Client: The target is an HTH HARE-type domain-containing protein from Alphaproteobacteria.

Target sequence: MLRREERDRFEAATGFGGASGMKPAGEFHASVDYQSVRCHGREFRLGPIQAQVVRILHAAAKQGDPWQSGKAVLSQAGSRSLKMADVFKSKKDWPLLIESNGRGAYRLAGL

Starting nanobody, numbered sequentially along the chain: DVQLVESGGGLVQPGGSLRLSCAASESILSLGSLAWYRQGPGEQRELVAVINNDGYTVYADSVKGRFTISRDNAKNMVYLLMSNLRPEDTAVYYCNRLSREPWGQGTQVTVSS

Predicted starting complex, target first:
Amino acid sequence: MLRREERDRFEAATGFGGASGMKPAGEFHASVDYQSVRCHGREFRLGPIQAQVVRILHAAAKQGDPWQSGKAVLSQAGSRSLKMADVFKSKKDWPLLIESNGRGAYRLAGL
Amino acid sequence: DVQLVESGGGLVQPGGSLRLSCAASESILSLGSLAWYRQGPGEQRELVAVINNDGYTVYADSVKGRFTISRDNAKNMVYLLMSNLRPEDTAVYYCNRLSREPWGQGTQVTVSS
């Protein structure tokens, strides 16, 4: 259960909260190194490769080009795997963090 | 301007089953992740289940093992199969793109003996 001040920040970062008039800024919050990420009411502790993937997707979203090639992002992050699900399999709730377009492109959920 | 229309709600006894349907106005392959939410009386809306375009799913702890989200890309449909229903599952259920306005009208599920 969120306290009042955490609720205000949460409402700014997520689409979750139920109240009309809320305008969350993409339902996403990350630490500076992207190893601690909160999204859709779930907190993720990310390994180095996973954090780099999220950093790359976040930067793309901020530039107005949120859908990115999964193979390109994974390669840029230093992943040996070119499958997003393989990289994030240790985080069972990862579909709350990263969306697929079904054709090999990915974006941060809610951005 | 994507429209998602919920249906299939109703009155059911505890322990019963119900399947909710969500019809999309355009191809669900282009929408990304799709989700069911619910809002009980006097409560805030909560996430129930998510399915992404690749078929991976997430469930709220309160429904895990009892509810199944699925998608039919050819029919532009998302479903929520609810089993072993409890009175606390009573809510208006909404289908939505993850974290996106606007919300539909929802479909009422009432679990009562």
């Amino acid at each position: 259960m969120l306290r009042r001040e955490e609720r205000d920040r949460f409402e700014a970062a997520t689409g979750f909260g139920g109240a009309s008039g809320m305008k969350p800024a993409g339902e996403f919050h990350a630490s500076v190194d992207y190893q601690s990420v909160r999204c859709h009411g779930r907190e993720f502790r990310l390994g180095p490769i996973q954090a780099q993937v999220v950093r790359i997707l976040h930067a793309a979203a901020k530039q107005g080009d949120p859908w990115q090639s999964g193979k390109a992002v994974l390669s840029q992050a230093g992943s040996r795997s070119l499958k997003m699900a393989d990289v994030f399999k240790s985080k069972k709730d990862w579909p709350l963090l990263i969306e697929s377009n079904g054709r090999g492109a990915y974006r941060l959920a809610g951005l | 301007d994507v429209q998602l229309v919920e249906s299939g709600g109703g009155l059911v006894q505890p322990g019963g089953s119900l399947r909710l349907s969500c019809a999309a106005s355009e191809s669900i392959l282009s929408l990304g992740s799709l989700a069911w939410y619910r809002q009980g009386p006097g409560e805030q809306r909560e996430l129930v289940a998510v399915i992404n375009n690749d078929g991976y799913t997430v469930y709220a702890d309160s429904v895990k093992g009892r509810f199944t989200i699925s998608r039919d890309n050819a029919k532009n449909m998302v479903y929520l199969l609810m089993s072993n229903l409890r009175p606390e599952d009573t809510a208006v259920y909404y289908c939505n793109r993850l974290s996106r306005e606007p919300w539909g009208q929802g479909t009422q599920v009432t679990v009562s003996s």

Every structure and outcome here is computed rather than measured.

What does Y56→I in the binder's CDR2 do?

Consultant: It is predicted to weaken binding. The tyrosine lies against the target's A85 and W94, while isoleucine keeps W94 and trades A85 for P95. The broad ring may cover this helical surface better. The starting design remains the reference.

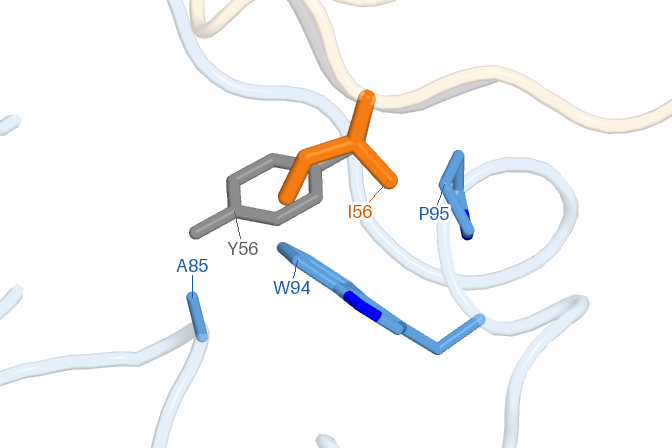
Y56→I near the target's A85, W94 and P95, with the old side chain gray, the new one orange and target residues blue. The close-ups each come from a single predicted structure, whose polar contacts are dashed; a bond that most other predictions lack is treated as absent in the text.

Client: What about E101→G in CDR3?

Consultant: The modelled interface improves. The glutamate only grazes the target's M22, and glycine makes no lasting contact. The binder shifts, however, and its R100 no longer sits near the target's R107. Relief of that repulsion between positive charges may explain the gain. This becomes the reference.

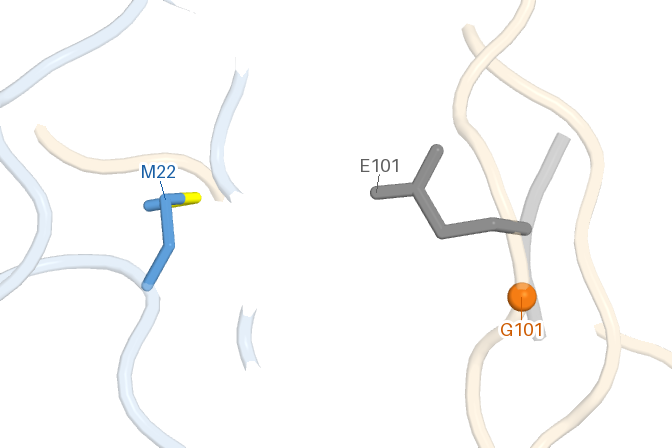
E101→G beside the target's M22.

Client: And Y56→I on this background?

Consultant: That gives a predicted loss. Position 56 again exchanges the target's A85 for P95 while keeping W94. As the binder moves, its L47 reaches the target's M22, but its D54 loses a hydrogen bond to S100, and its S33 and N53 stop packing against E99 and N101. The reference stands.

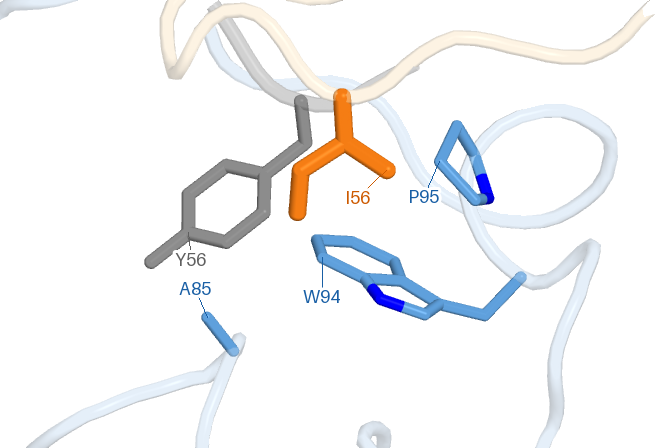
Y56→I with the target's A85, W94 and P95.

Client: Suppose the edits are N53→H/Y56→I, both in CDR2.

Consultant: Together they are predicted to boost binding. H53 rests on the target's G102, giving up asparagine's contacts with S100 and N101, and I56 lies on P95. The binder settles differently: its D61 forms a salt bridge with the target's R42, its S99 hydrogen-bonds to E99, and its L47 meets H40. These new contacts plausibly outweigh those lost. Since Y56→I alone is unfavorable, the gain seems to need the histidine in this setting. Both edits carry forward.

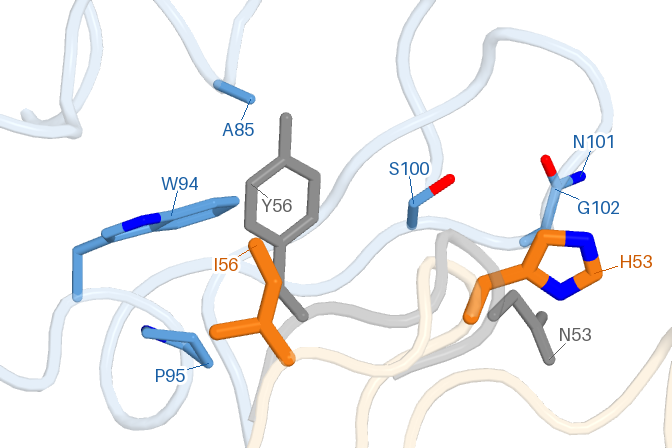
N53→H/Y56→I among the target's A85, W94, P95, S100, N101 and G102.

Client: How does S33→N/D54→E fare, in CDR1 and CDR2?

Consultant: The pair is predicted to stabilize the complex. S33 has a backbone hydrogen bond to the target's E99, whereas N33 packs against E99 and hydrogen-bonds to the backbone of P95 and I98. The longer amide seems suited to reaching those main-chain groups. D54 has no persistent contact, and E54 just brushes the target's A85 and W94. A like-charge approach between binder K64 and target K92 also disappears. Neither edit can claim the gain alone, and both join the reference.

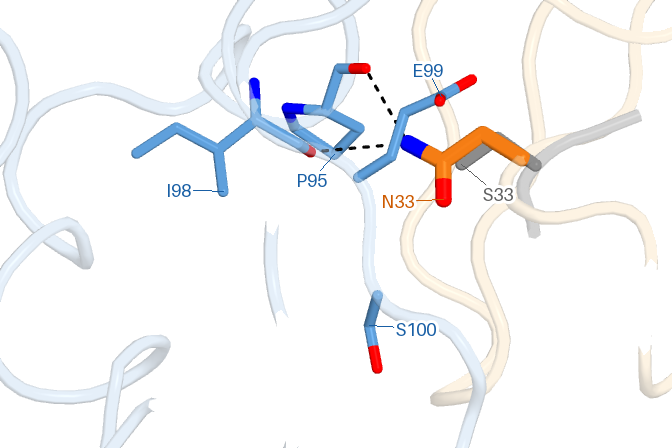
S33→N beside the target's P95, I98, E99 and S100.

Client: What happens with H53→F/V58→A in CDR2?

Consultant: The modelled interface deteriorates sharply. F53 keeps the target's G102 but loses S100. V58 nestles among the target's M22, D93, P95 and L96, and alanine retains only D93 and L96. The binder also shifts, bringing its K64 near the target's positive R42. Underfilling a largely nonpolar patch is a likely cost, though the edits are not separated. Neither is kept.

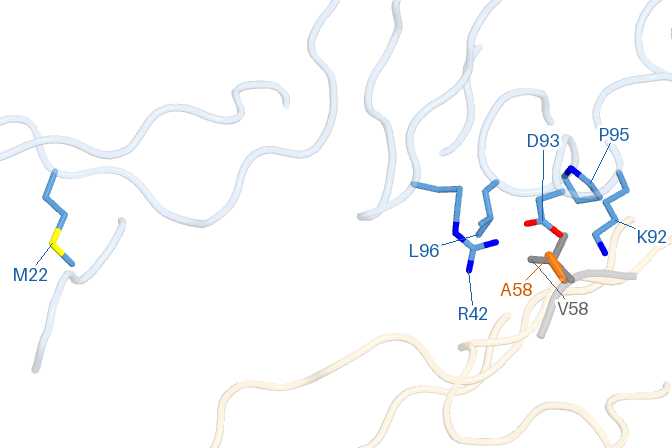
V58→A with the target's M22, R42, K92, D93, P95 and L96.

Client: And H53→V/S99→Q, in CDR2 and CDR3?

Consultant: They are predicted to diminish binding. V53 holds the target's S100 but not G102. The binder's S99 hydrogen-bonds to the target's E99 and the G110 backbone, while glutamine makes neither bond and only skims H40. It may be too long for a site that suits a short hydroxyl. In the altered pose, binder R100 pairs with target E99, but the D61 salt bridge to the target's R42 is gone. The reference is unchanged.

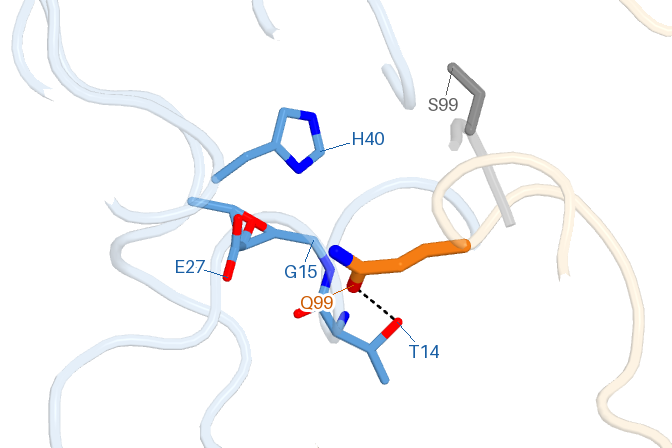
S99→Q with the target's T14, G15, E27 and H40, the old binder laid onto the new pose.

Client: What does T57→W do in CDR2?

Consultant: It brings a large predicted loss. Threonine and tryptophan both make only glancing contact with the target's K92, and binder L47 even adds a contact with target K23. The contacts do not explain this result. T57 stays.

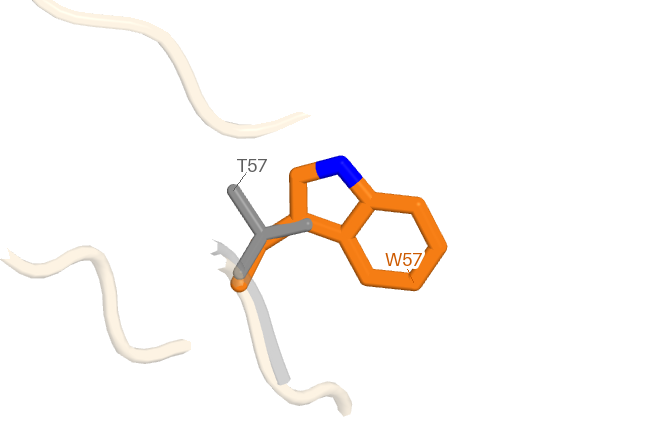
T57→W, with no target residue close enough to be drawn.

Client: How about N33→M/V50→F, in CDR1 and CDR2?

Consultant: This is predicted to destabilize the complex substantially. M33 lies against the target's E99 and A109, but its side chain cannot replace asparagine's hydrogen bonds to P95 and I98. F50 adds the target's P95 to valine's L96 contact, yet the binder moves, its N52 leaving P95 and its I56 leaving W94. Extra nonpolar bulk seems a poor exchange for those bonds. Both edits are dropped.

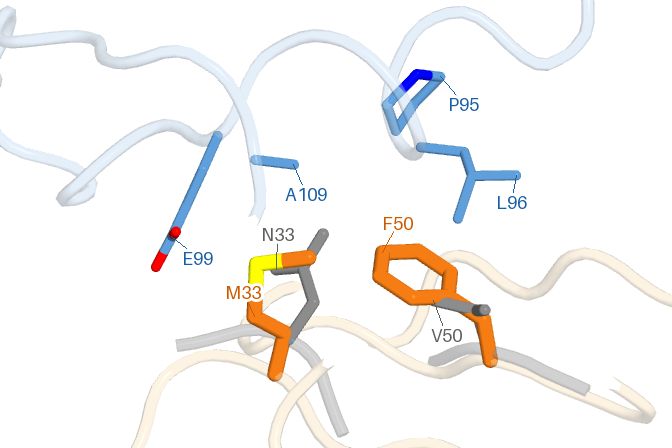
N33→M/V50→F near the target's P95, L96, E99 and A109, the old binder laid onto the new pose.

Client: What comes of L29→R/V58→S, in CDR1 and CDR2?

Consultant: Binding is predicted to weaken greatly. Position 29 hardly reaches the target's N101 with either side chain. S58 gains a hydrogen bond to the target's D93 but loses M22 and P95, as alanine does, and binder K64 again approaches target R42. A polar bond apparently cannot make up for valine's packing, although R29 may share the blame. The reference holds.

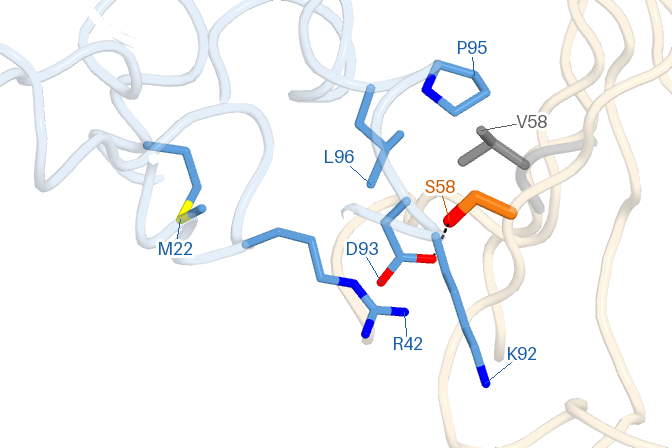
V58→S among the target's M22, R42, K92, D93, P95 and L96.

Client: And T57→I/V58→I in CDR2?

Consultant: The predicted loss is large. I57 gives up threonine's faint contact with the target's K92. I58 retains D93, P95 and L96 but loses M22, and binder L47 comes off target H40. These modest changes hardly account for so large a loss, and either edit could be responsible. Neither carries forward.

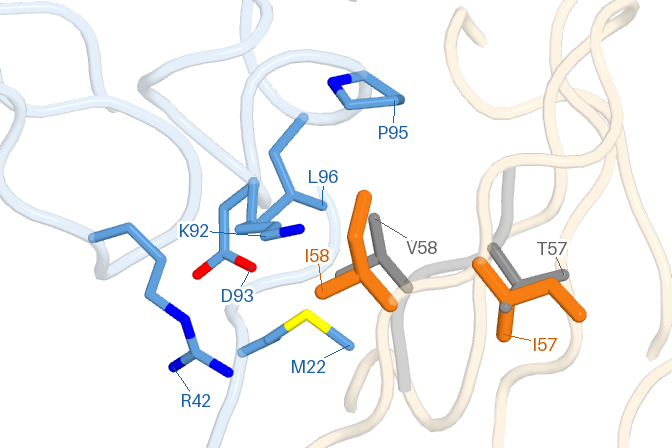
T57→I/V58→I with the target's M22, R42, K92, D93, P95 and L96.

Client: What is the effect of L98→W in CDR3?

Consultant: It is predicted to diminish binding markedly. Tryptophan touches the same target residues as leucine: H40, L96 and A109. But the binder is displaced, its N33 losing the bond to I98, its L47 losing H40 and its V50 losing L96. The larger ring probably pushes neighboring contacts apart, so L98 stays.

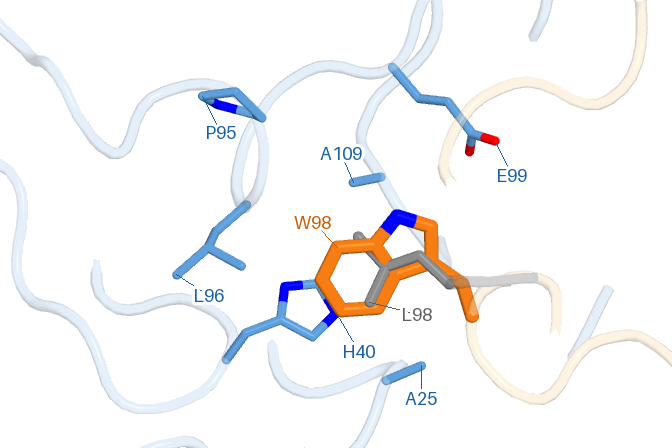
L98→W near the target's A25, H40, P95, L96, E99 and A109, the old binder laid onto the new pose.

Client: How does H53→N/S99→T turn out, in CDR2 and CDR3?

Consultant: This step is a predicted gain. T99 preserves serine's hydrogen bonds to the target's E99 and G110 and also packs against G110, plausibly through its added methyl. N53 only lightly touches the target's S100, N101 and G102, so histidine's packing there appears dispensable by now. Binder L47 moves from target H40 to K23 and P24. Threonine offers the simpler explanation, but it is not isolated. The pair becomes the reference.

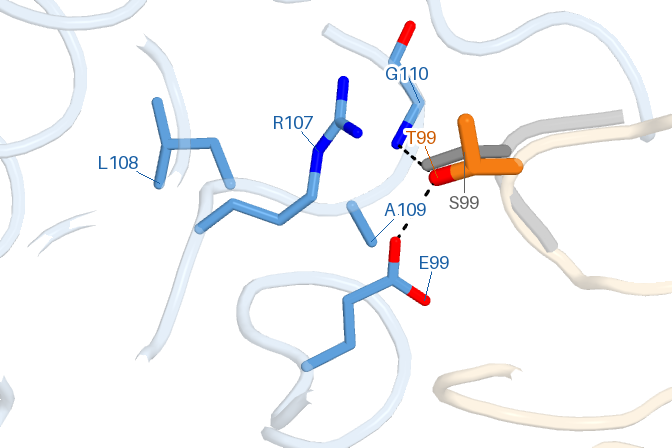
S99→T beside the target's E99, R107, L108, A109 and G110.

Client: What about S30→N/G32→D in CDR1?

Consultant: The modelled interface deteriorates badly. N30, like the serine, only brushes the target's loop around N101. Where glycine scarcely makes contact, D32 presses on the target's E99 and S100 and hydrogen-bonds to the S100 backbone. However, the binder shifts and its N33 loses both its backbone bond and its packing with E99. Crowding a carboxylate against that glutamate may be the problem. The reference is retained.

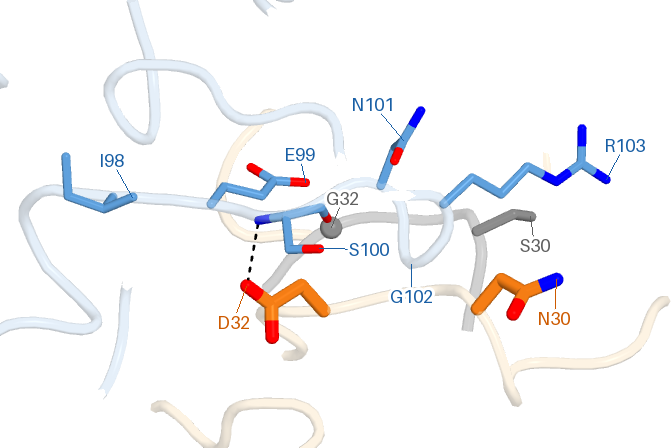
S30→N/G32→D along the target's I98, E99, S100, N101, G102 and R103.

Client: And N33→S/E54→D, restoring the starting residues there?

Consultant: That is predicted to destabilize the complex considerably. S33 loses the hydrogen bonds to the target's P95, I98 and E99. D54 gains one to S100, in place of glutamate's slight contact with A85 and W94. In the changed pose, the binder's Y37 loses the target's P24, and its L47 loses M22 and K23. This supports N33 as an anchor, though positions 33 and 54 again change together. N33 and E54 remain.

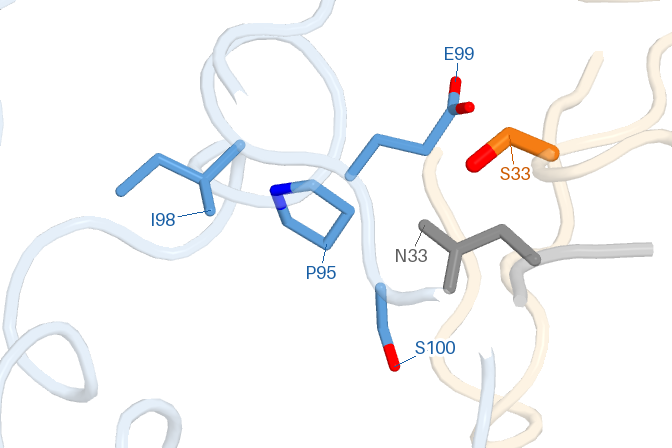
N33→S with the target's P95, I98, E99 and S100.

Client: What does V58→L do in CDR2?

Consultant: On its own it produces a large predicted loss. Leucine keeps the target's D93 and L96 and reaches F16, but lets go of M22 and P95. The binder shifts, and its Y37 and L47 lose contacts with the target's M22 to P24 loop. Shape seems to matter here as well as hydrophobicity, since every replacement for valine loses M22. V58 stays.

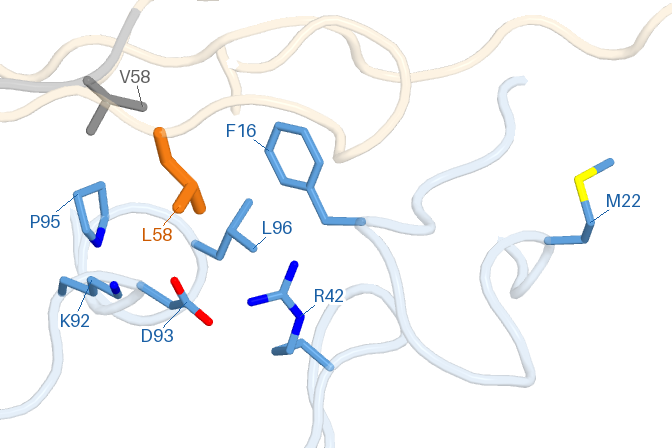
V58→L among the target's F16, M22, R42, K92, D93, P95 and L96.

Client: Which design is best overall?

Consultant: The one carrying S33→N/D54→E/Y56→I/S99→T/E101→G, with position 53 back at asparagine. It shows a large predicted gain over the start, and its interface is modelled with confidence.

Final sequence: DVQLVESGGGLVQPGGSLRLSCAASESILSLGNLAWYRQGPGEQRELVAVINNEGITVYADSVKGRFTISRDNAKNMVYLLMSNLRPEDTAVYYCNRLTRGPWGQGTQVTVSS

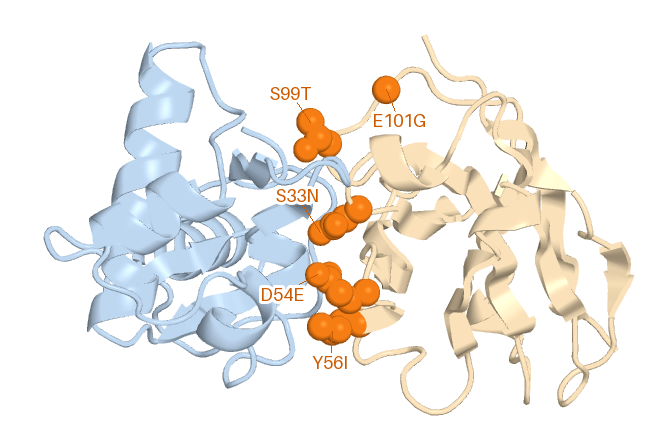
The whole final complex, with the target pale blue, the binder pale orange and side chains that differ from the start as orange spheres.

Client: What does this target want from a binder?

Consultant: The predictions favor moderately sized nonpolar side chains around the target's W94, P95 and L96: binder V50, I56, L98 and especially V58, with I56 favored only alongside other edits. Framework residues Y37 and L47 cover the target's M22 to P24 loop.

They also favor short polar anchors: asparagine at binder 33 for the target's P95, I98 and E99 backbone, and a small hydroxyl at binder 99 for E99 and G110. Binder Y59 and D61 hold the target's R42 through a backbone hydrogen bond and a salt bridge, while glycine is preferred to glutamate at binder 101.

They disfavor tryptophan at binder 57 or 98, any tested replacement of V58 and, less certainly, an acid at 32 or positive charge near the target's R42 and R107. New contacts deserve caution when they displace established ones: a salt bridge from binder R100 to target E99 appears repeatedly, but only in designs predicted to bind more weakly than their reference.